# Mutating a minibinder against a putative Roseovarius acetyltransferase

The target is a putative acetyltransferase from Roseovarius.

Target sequence: MSLRSAKLWHLPQLLHVLWANTRLSPVQARSKFTDAALMLRCVRRGWVWLAKEGDGFLVRDSARVHALYVHPKAQGRGTGQRLMQDTQARTDQLELWVQQDNQRAIRFYEALGFTEVARTDGHGNDEKQPDICMRWQASTGTL

Starting binder sequence: MFDDDEDDEDLDEEDKKIFRMMFKYVIFKYNGKPSEDAEILKEELFSEMKKKLNKEQYEFFMEFFLLFIESARN

Predicted structure:
């Protein structure tokens, strides 16, 4: 599978995937506008990578993964794993933050070789929620 | 404040215009604005996208524009 760098004309698809993942949240129309504005900025910065099938995307600034979303109808097809593995093939280190109570995501990242390297209690971030920082590093000889 | 000034170089004004047109259409469509205003805005958006995109890219955008509209409502 190959990633493609997202462009402006992918924005409707990116938002469709994003909002399919947030549909169960009490998301207001204003919050969706804010999400879309951020997505557009990320696309213009070249941070957004879209799966070839169009059913998931990953947002990465250098070594930091900001987001990974897969459309719910495509879950169970390994799209998230392939997105992260293709990203791992392009760099030697990645970091991300995940909420401590999101055990599904934590187990997913652990299976991909990430380990916890730091925690916060929520007082040091804007979301005011407990997070953990997870890091992955390429091993020598991973050819 | 500070992040707004830094981000202007990441987004050109044409991209901002397209983005505003997409969302203004959503607002007009779902908040009871006159339908002729929504149609005018939609025609402007599609005209701009036809100018920017080749046929394949435009068809991709149009296919997912409808899904975007439905997602914005729900």

All structures were predicted, and every effect on binding was judged from those models rather than measured.

## Variant 1: S71E

The first mutation replaced S71, in the binder's third helix, with a longer, negatively charged glutamate. The starting design had no reliable placement on the target, so the serine had no known partners.

The variant was expected to be a weaker binder than the starting design. Its placement was also uncertain, which left no sound basis for a structural explanation. The starting sequence was kept.

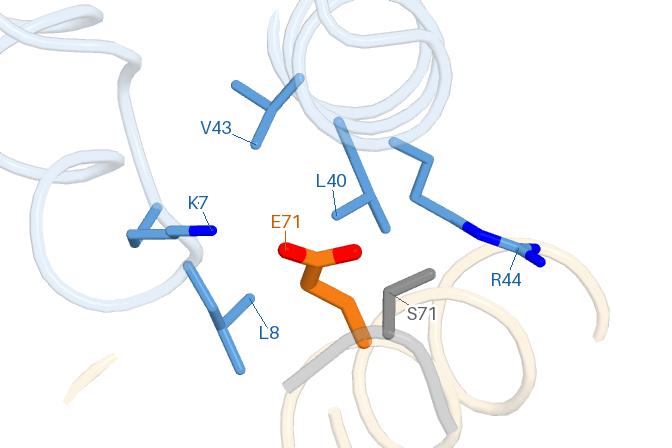
S71E, with the old binder laid onto the new pose, showing the old side chain in gray, the new one in orange and target residues K7, L8, L40, V43 and R44 in blue. Each close-up shows one of several predicted models, with close polar atoms joined by dashes; the discussion ignores those that don't recur across predictions.

## Variant 2: F61M

In the same helix, F61M exchanged an aromatic ring for a flexible hydrophobic chain. As before, no contacts could be assigned to the original residue.

Here the expectation was for a weaker binder, and the starting design remained the best so far. The model still did not settle how the proteins met, so the result could not be traced to any interaction.

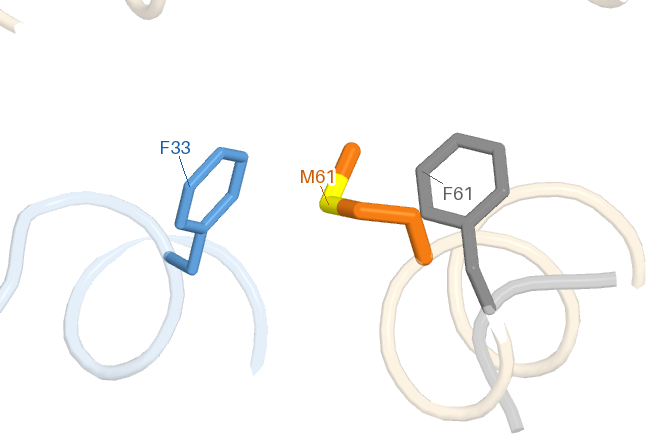
F61M near target F33, with the old binder laid onto the new pose.

## Variant 3: F64A

F64A cut another phenylalanine of the third helix down to a methyl group. This ring, too, had no dependable target contacts in the starting model.

The variant was expected to be a far stronger binder, and it became the best design so far. The complex now had a credible arrangement, with A64 resting against target P12 and Q13. The phenylalanine had probably been too bulky to let the helix approach this surface closely. Alanine needs little room and is well suited to a helix, so removing atoms may have allowed the neighboring side chains to reach the target.

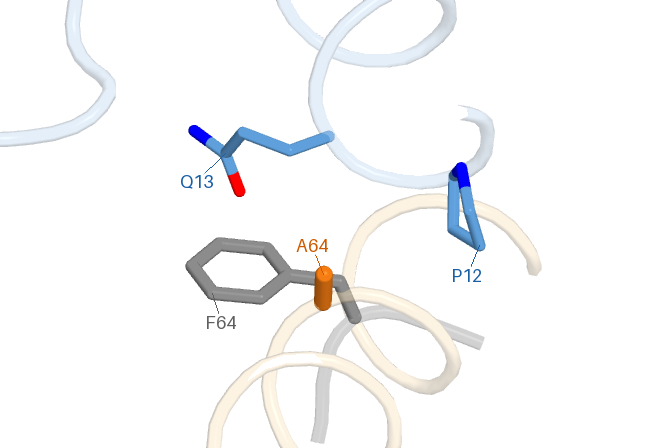
F64A beside target P12 and Q13.

## Variant 4: L11F

With F64A in place, binder L11 was changed to phenylalanine. The leucine lay in the loop before the first helix and packed against target L40 and R44.

A weaker binder was expected from this mutation, and it was dropped. F11 still touched R44 but no longer reached L40. Although both side chains are hydrophobic, a flat, rigid ring apparently could not fill the space in the way the branched leucine did.

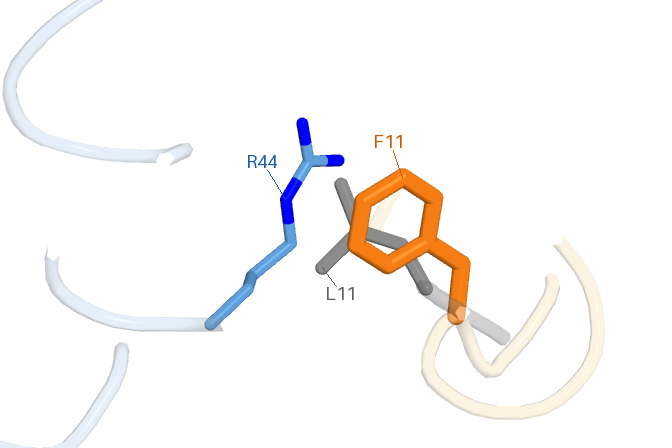
L11F beside target R44, with the old binder laid onto the new pose.

## Variant 5: S71E

S71E was next made in the F64A design. Here the serine donated or accepted a hydrogen bond with target H16, lay against W19 and took part in a backbone hydrogen bond with K32.

Compared with the best design so far, this variant was expected to be a much weaker binder. E71 kept the W19 contact, but the hydrogen bonds were gone, and binder L11 also lost touch with target L40. A long, charged side chain seemed poorly suited to a site occupied by a small hydroxyl group. Serine was retained.

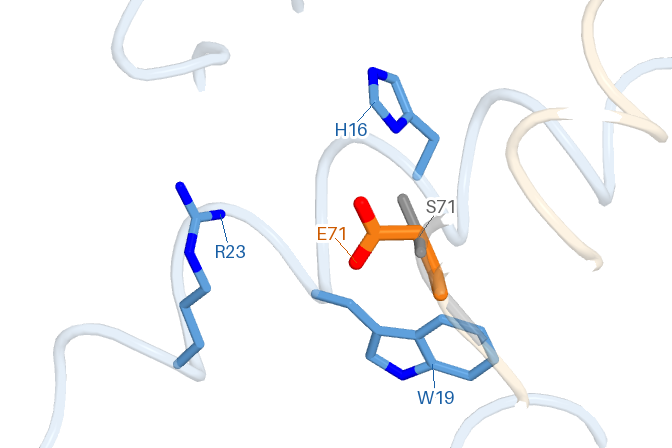
S71E among target H16, W19 and R23.

## Variant 6: L67N

Binder L67, a helical turn away from S71, packed against target H16. L67N replaced it with a polar amide of similar size.

The resulting design was expected to be a weaker binder and was set aside. N67 still met H16, and binder A72 gained a contact with W19, so the contacts alone did not explain the decline. Asparagine may have offered a poorer surface for the histidine ring, and it is generally less favorable than leucine within a helix.

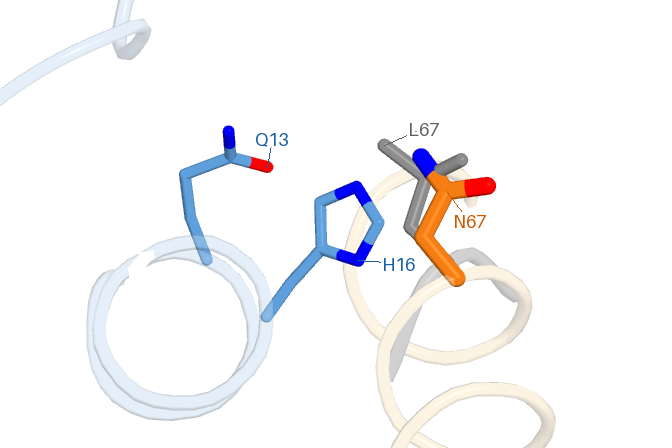
L67N beside target Q13 and H16.

## Variant 7: A72S

Near the end of the third helix, binder A72 only grazed target W19 and K32. A72S added a hydroxyl group to its side chain.

This mutation was also expected to yield a weaker binder, so alanine stayed. S72 packed against W19 but formed no hydrogen bond with the target. A hydroxyl that is partly shielded from water without gaining a partner carries a cost, which may have outweighed the closer contact.

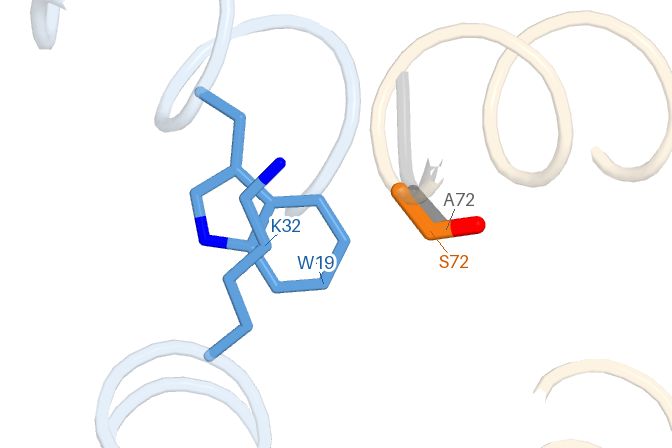
A72S next to target W19 and K32.

## Variant 8: F19L

In the binder's first helix, F19 lay against a hydrophobic patch formed by target L11, A36, A37 and L40. F19L substituted a smaller, branched side chain.

The variant was expected to be a stronger binder, and the best design so far now carried both F64A and F19L. L19 kept A36, A37 and L40 as partners and reached F33 in place of target L11. In the binder's acidic opening loop, D5 and D10 formed salt bridges with target R45, and D10 also packed against it. Meanwhile, binder L11 and D15 lost their packing against R44, and binder I18 lost its contact with target L8.

These scattered changes suggested that the binder had shifted on the surface. Leucine may have fitted the patch better, although the gain could not be assigned to a single contact.

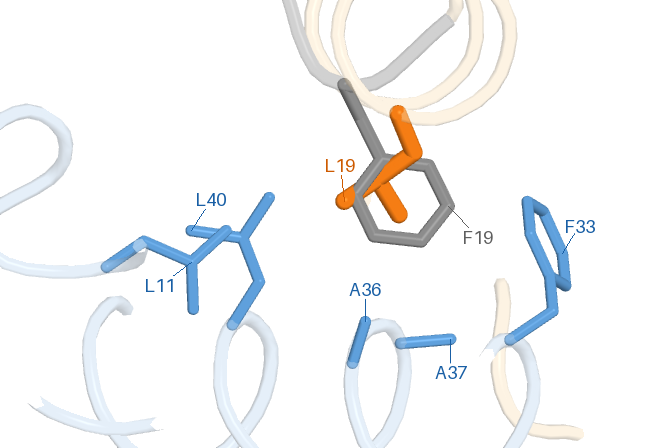
F19L among target L11, F33, A36, A37 and L40.

## Variant 9: D7L

Binder D7, in the acidic loop, only brushed target R41. D7L removed its charge and introduced a hydrophobic side chain.

The variant was expected to bind about as well as the best design so far and was not adopted. L7 made just a glancing contact with A37. Binder F2 gained packing against target F33, while the D5 salt bridge and the D10 packing with R45 disappeared. Position 7 seemed too peripheral for its chemistry to matter much.

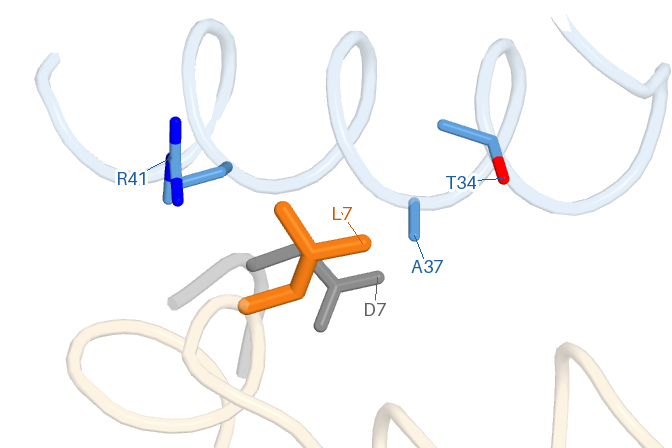
D7L near target T34, A37 and R41.

## Variant 10: S71E

S71E was then introduced into the design carrying F64A and F19L. The serine still contacted target W19, with its hydrogen bond to H16 and the backbone hydrogen bond to K32 intact.

In this background, the outcome was a design expected to be a weaker binder, and it was discarded. E71 preserved all of these interactions and added packing against H16. The losses lay elsewhere: binder M22 left target L11, binder F23 left W19, and the D5 salt bridge with R45 broke.

Broken hydrogen bonds therefore could not be the whole explanation for glutamate's effect. More likely, the longer side chain could be accommodated only by disturbing other parts of the interface.

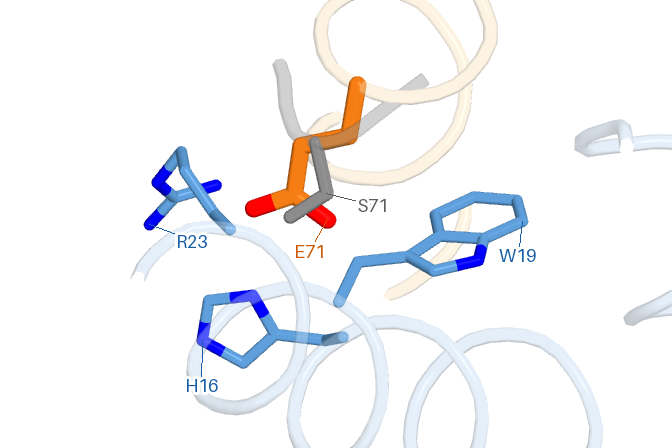
S71E with target H16, W19 and R23.

## Variant 11: E9N

E9N replaced a charged residue in the acidic loop with a neutral amide. Binder E9 had no persistent contact with the target.

Predicted binding was essentially unchanged, and glutamate was kept. N9 lightly touched target R41 and R45, while D5 and D10 lost their interactions with R45. That these salt bridges could vanish with so little effect suggested that they contributed little, as is common for exposed charge pairs on flexible loops.

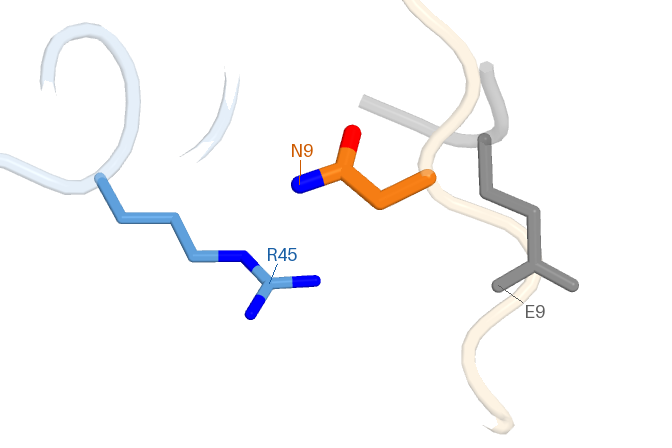
E9N near target R45.

## Variant 12: F60Y

In the third helix, binder F60 packed against target W9, H10 and Q13. F60Y added a hydroxyl at the tip of the ring.

The variant was expected to be neither a stronger nor a weaker binder, so the best design so far stood. Y60 had the same packing partners, although the D5 salt bridge and D10 packing with R45 were again absent. The shared aromatic ring appeared to do the work, with the hydroxyl tolerated but adding no hydrogen bond to the target.

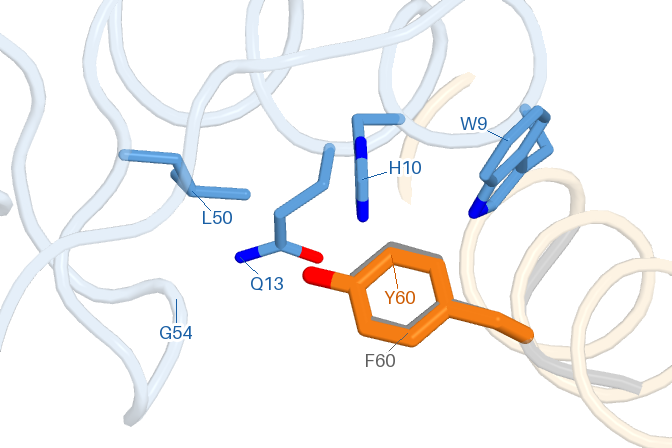
F60Y with target W9, H10, Q13, L50 and G54.

## Variant 13: M1K

M1K placed a positively charged side chain at the binder's amino terminus, where methionine had made no lasting target contact.

No real difference in binding was expected, and the mutation was not carried forward. K1 also stayed clear of the target, and only the salt bridge between binder D5 and R45 was lost. This was consistent with a terminus lying outside the interface.

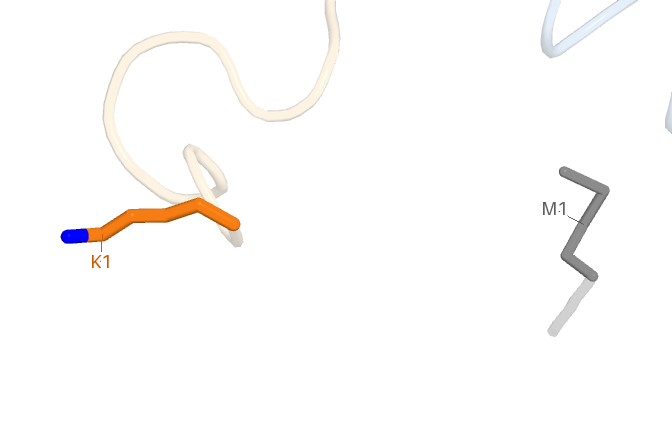
M1K, with the old binder laid onto the new pose and no target residue close enough to be drawn.

## Variant 14: A64Y

Binder A64 sat against target P12 and Q13. A64Y put a large aromatic side chain back at this position, now with a hydroxyl.

With tyrosine, the design was expected to be a weaker binder, and alanine was retained. Y64 touched the same target residues, so its extra bulk brought no new partners. The D5 salt bridge and D10 packing with R45 were lost, but F60Y had lost those without penalty. Crowding was the likelier cause, since both phenylalanine and tyrosine had fared worse than alanine here.

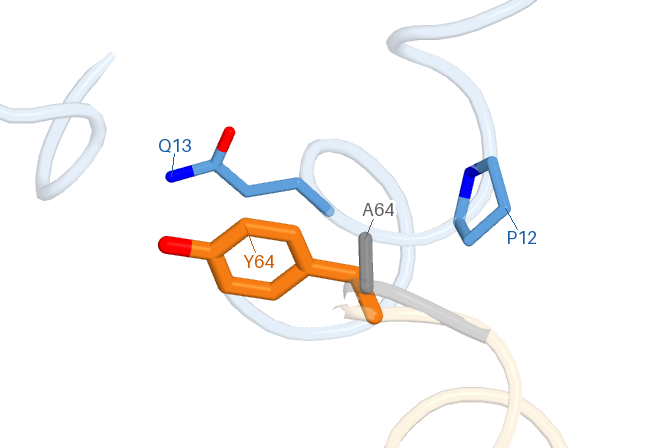
A64Y against target P12 and Q13.

## Variant 15: F23Q

Binder F23, in the first helix, spread its ring across target W19, K32, F33 and A36. F23Q replaced it with a polar, flexible side chain.

The mutation was expected to make the design a weaker binder and was not kept. Q23 held on to F33 alone. Binder L11 also lost target A37, and binder L19 lost F33. New packing between binder V26 and F33, and a backbone hydrogen bond between binder L67 and H16, evidently did not compensate. Glutamine probably could not cover this largely nonpolar patch as the ring had.

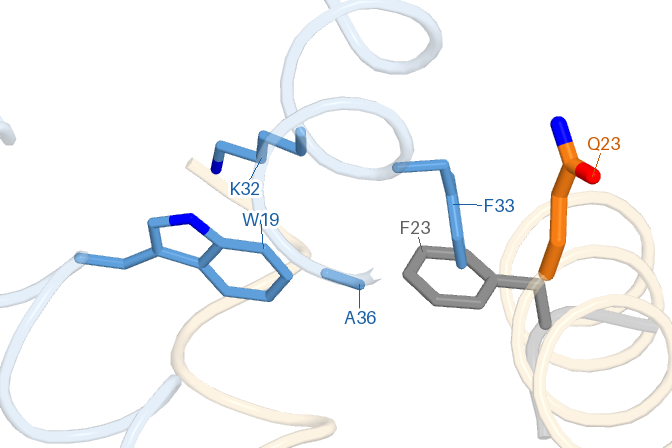
F23Q among target W19, K32, F33 and A36.

## Variant 16: Q57L

Binder Q57, early in the third helix, packed against target W9. Q57L exchanged its amide for a branched hydrocarbon.

This variant was expected to be a far weaker binder than the best design so far, and it was rejected. L57 only skimmed target R4 and W9. Binder F60 lost W9 as well, M49 lost target L8, and D10 no longer packed against R45, although binder I18 regained L8. Glutamine's longer reach may have helped to seat the tryptophan among its binder neighbors. Greater hydrophobicity did not appear to make up for the altered shape.

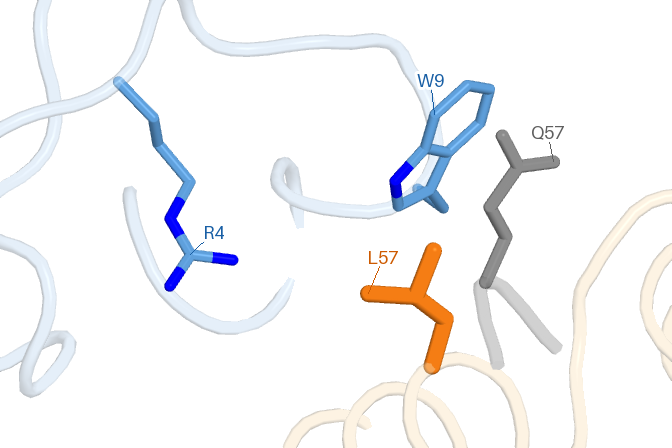
Q57L near target R4 and W9.

## The final design: F64A and F19L

The best design overall was variant 8, which differed from the start only by F64A and F19L. It was expected to be a far stronger binder than the starting design, and its interface was modelled with confidence.

Final binder sequence: MFDDDEDDEDLDEEDKKILRMMFKYVIFKYNGKPSEDAEILKEELFSEMKKKLNKEQYEFFMEAFLLFIESARN

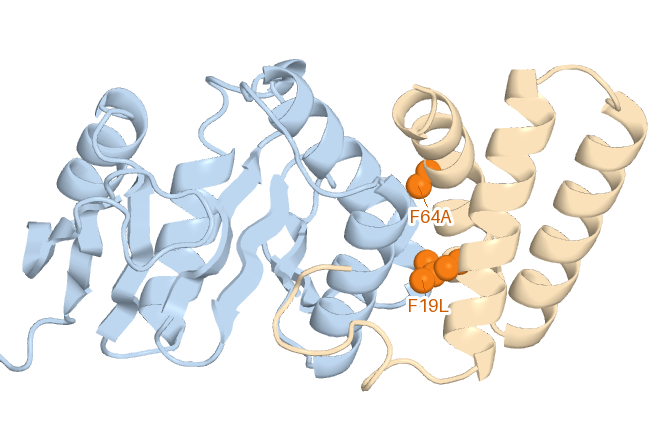
The whole final complex, with the target in pale blue, the binder in pale orange and the side chains that differ from the start as orange spheres.

## What this target wants from a binder

The predictions favored a helix lying close along the target surface from W9 to W19. They preferred a small alanine at binder position 64, opposite target P12 and Q13, and disfavored aromatic bulk there. Around target W9, they favored glutamine over leucine at 57 and accepted either phenylalanine or tyrosine at 60. Binder L53, F61 and F68 added to the packing, although their requirements were not tested in a well-defined complex. Near target H16 and W19, the favored residues were leucine at 67, a small hydrogen-bonding serine at 71 and alanine at 72. Asparagine, glutamate and serine, respectively, were substitutions to avoid.

On the patch around target F33, A36, A37 and L40, the models favored hydrophobic side chains of the appropriate shape: leucine rather than phenylalanine at binder positions 11 and 19, and phenylalanine rather than glutamine at 23. Binder D5, D10 and D15 paired with target R44 and R45, but the R45 salt bridges appeared dispensable, and the mutations at positions 1, 7 and 9 made little difference. Overall, the predictions favored close, uncrowded packing over added bulk or extra charge pairs at the edge.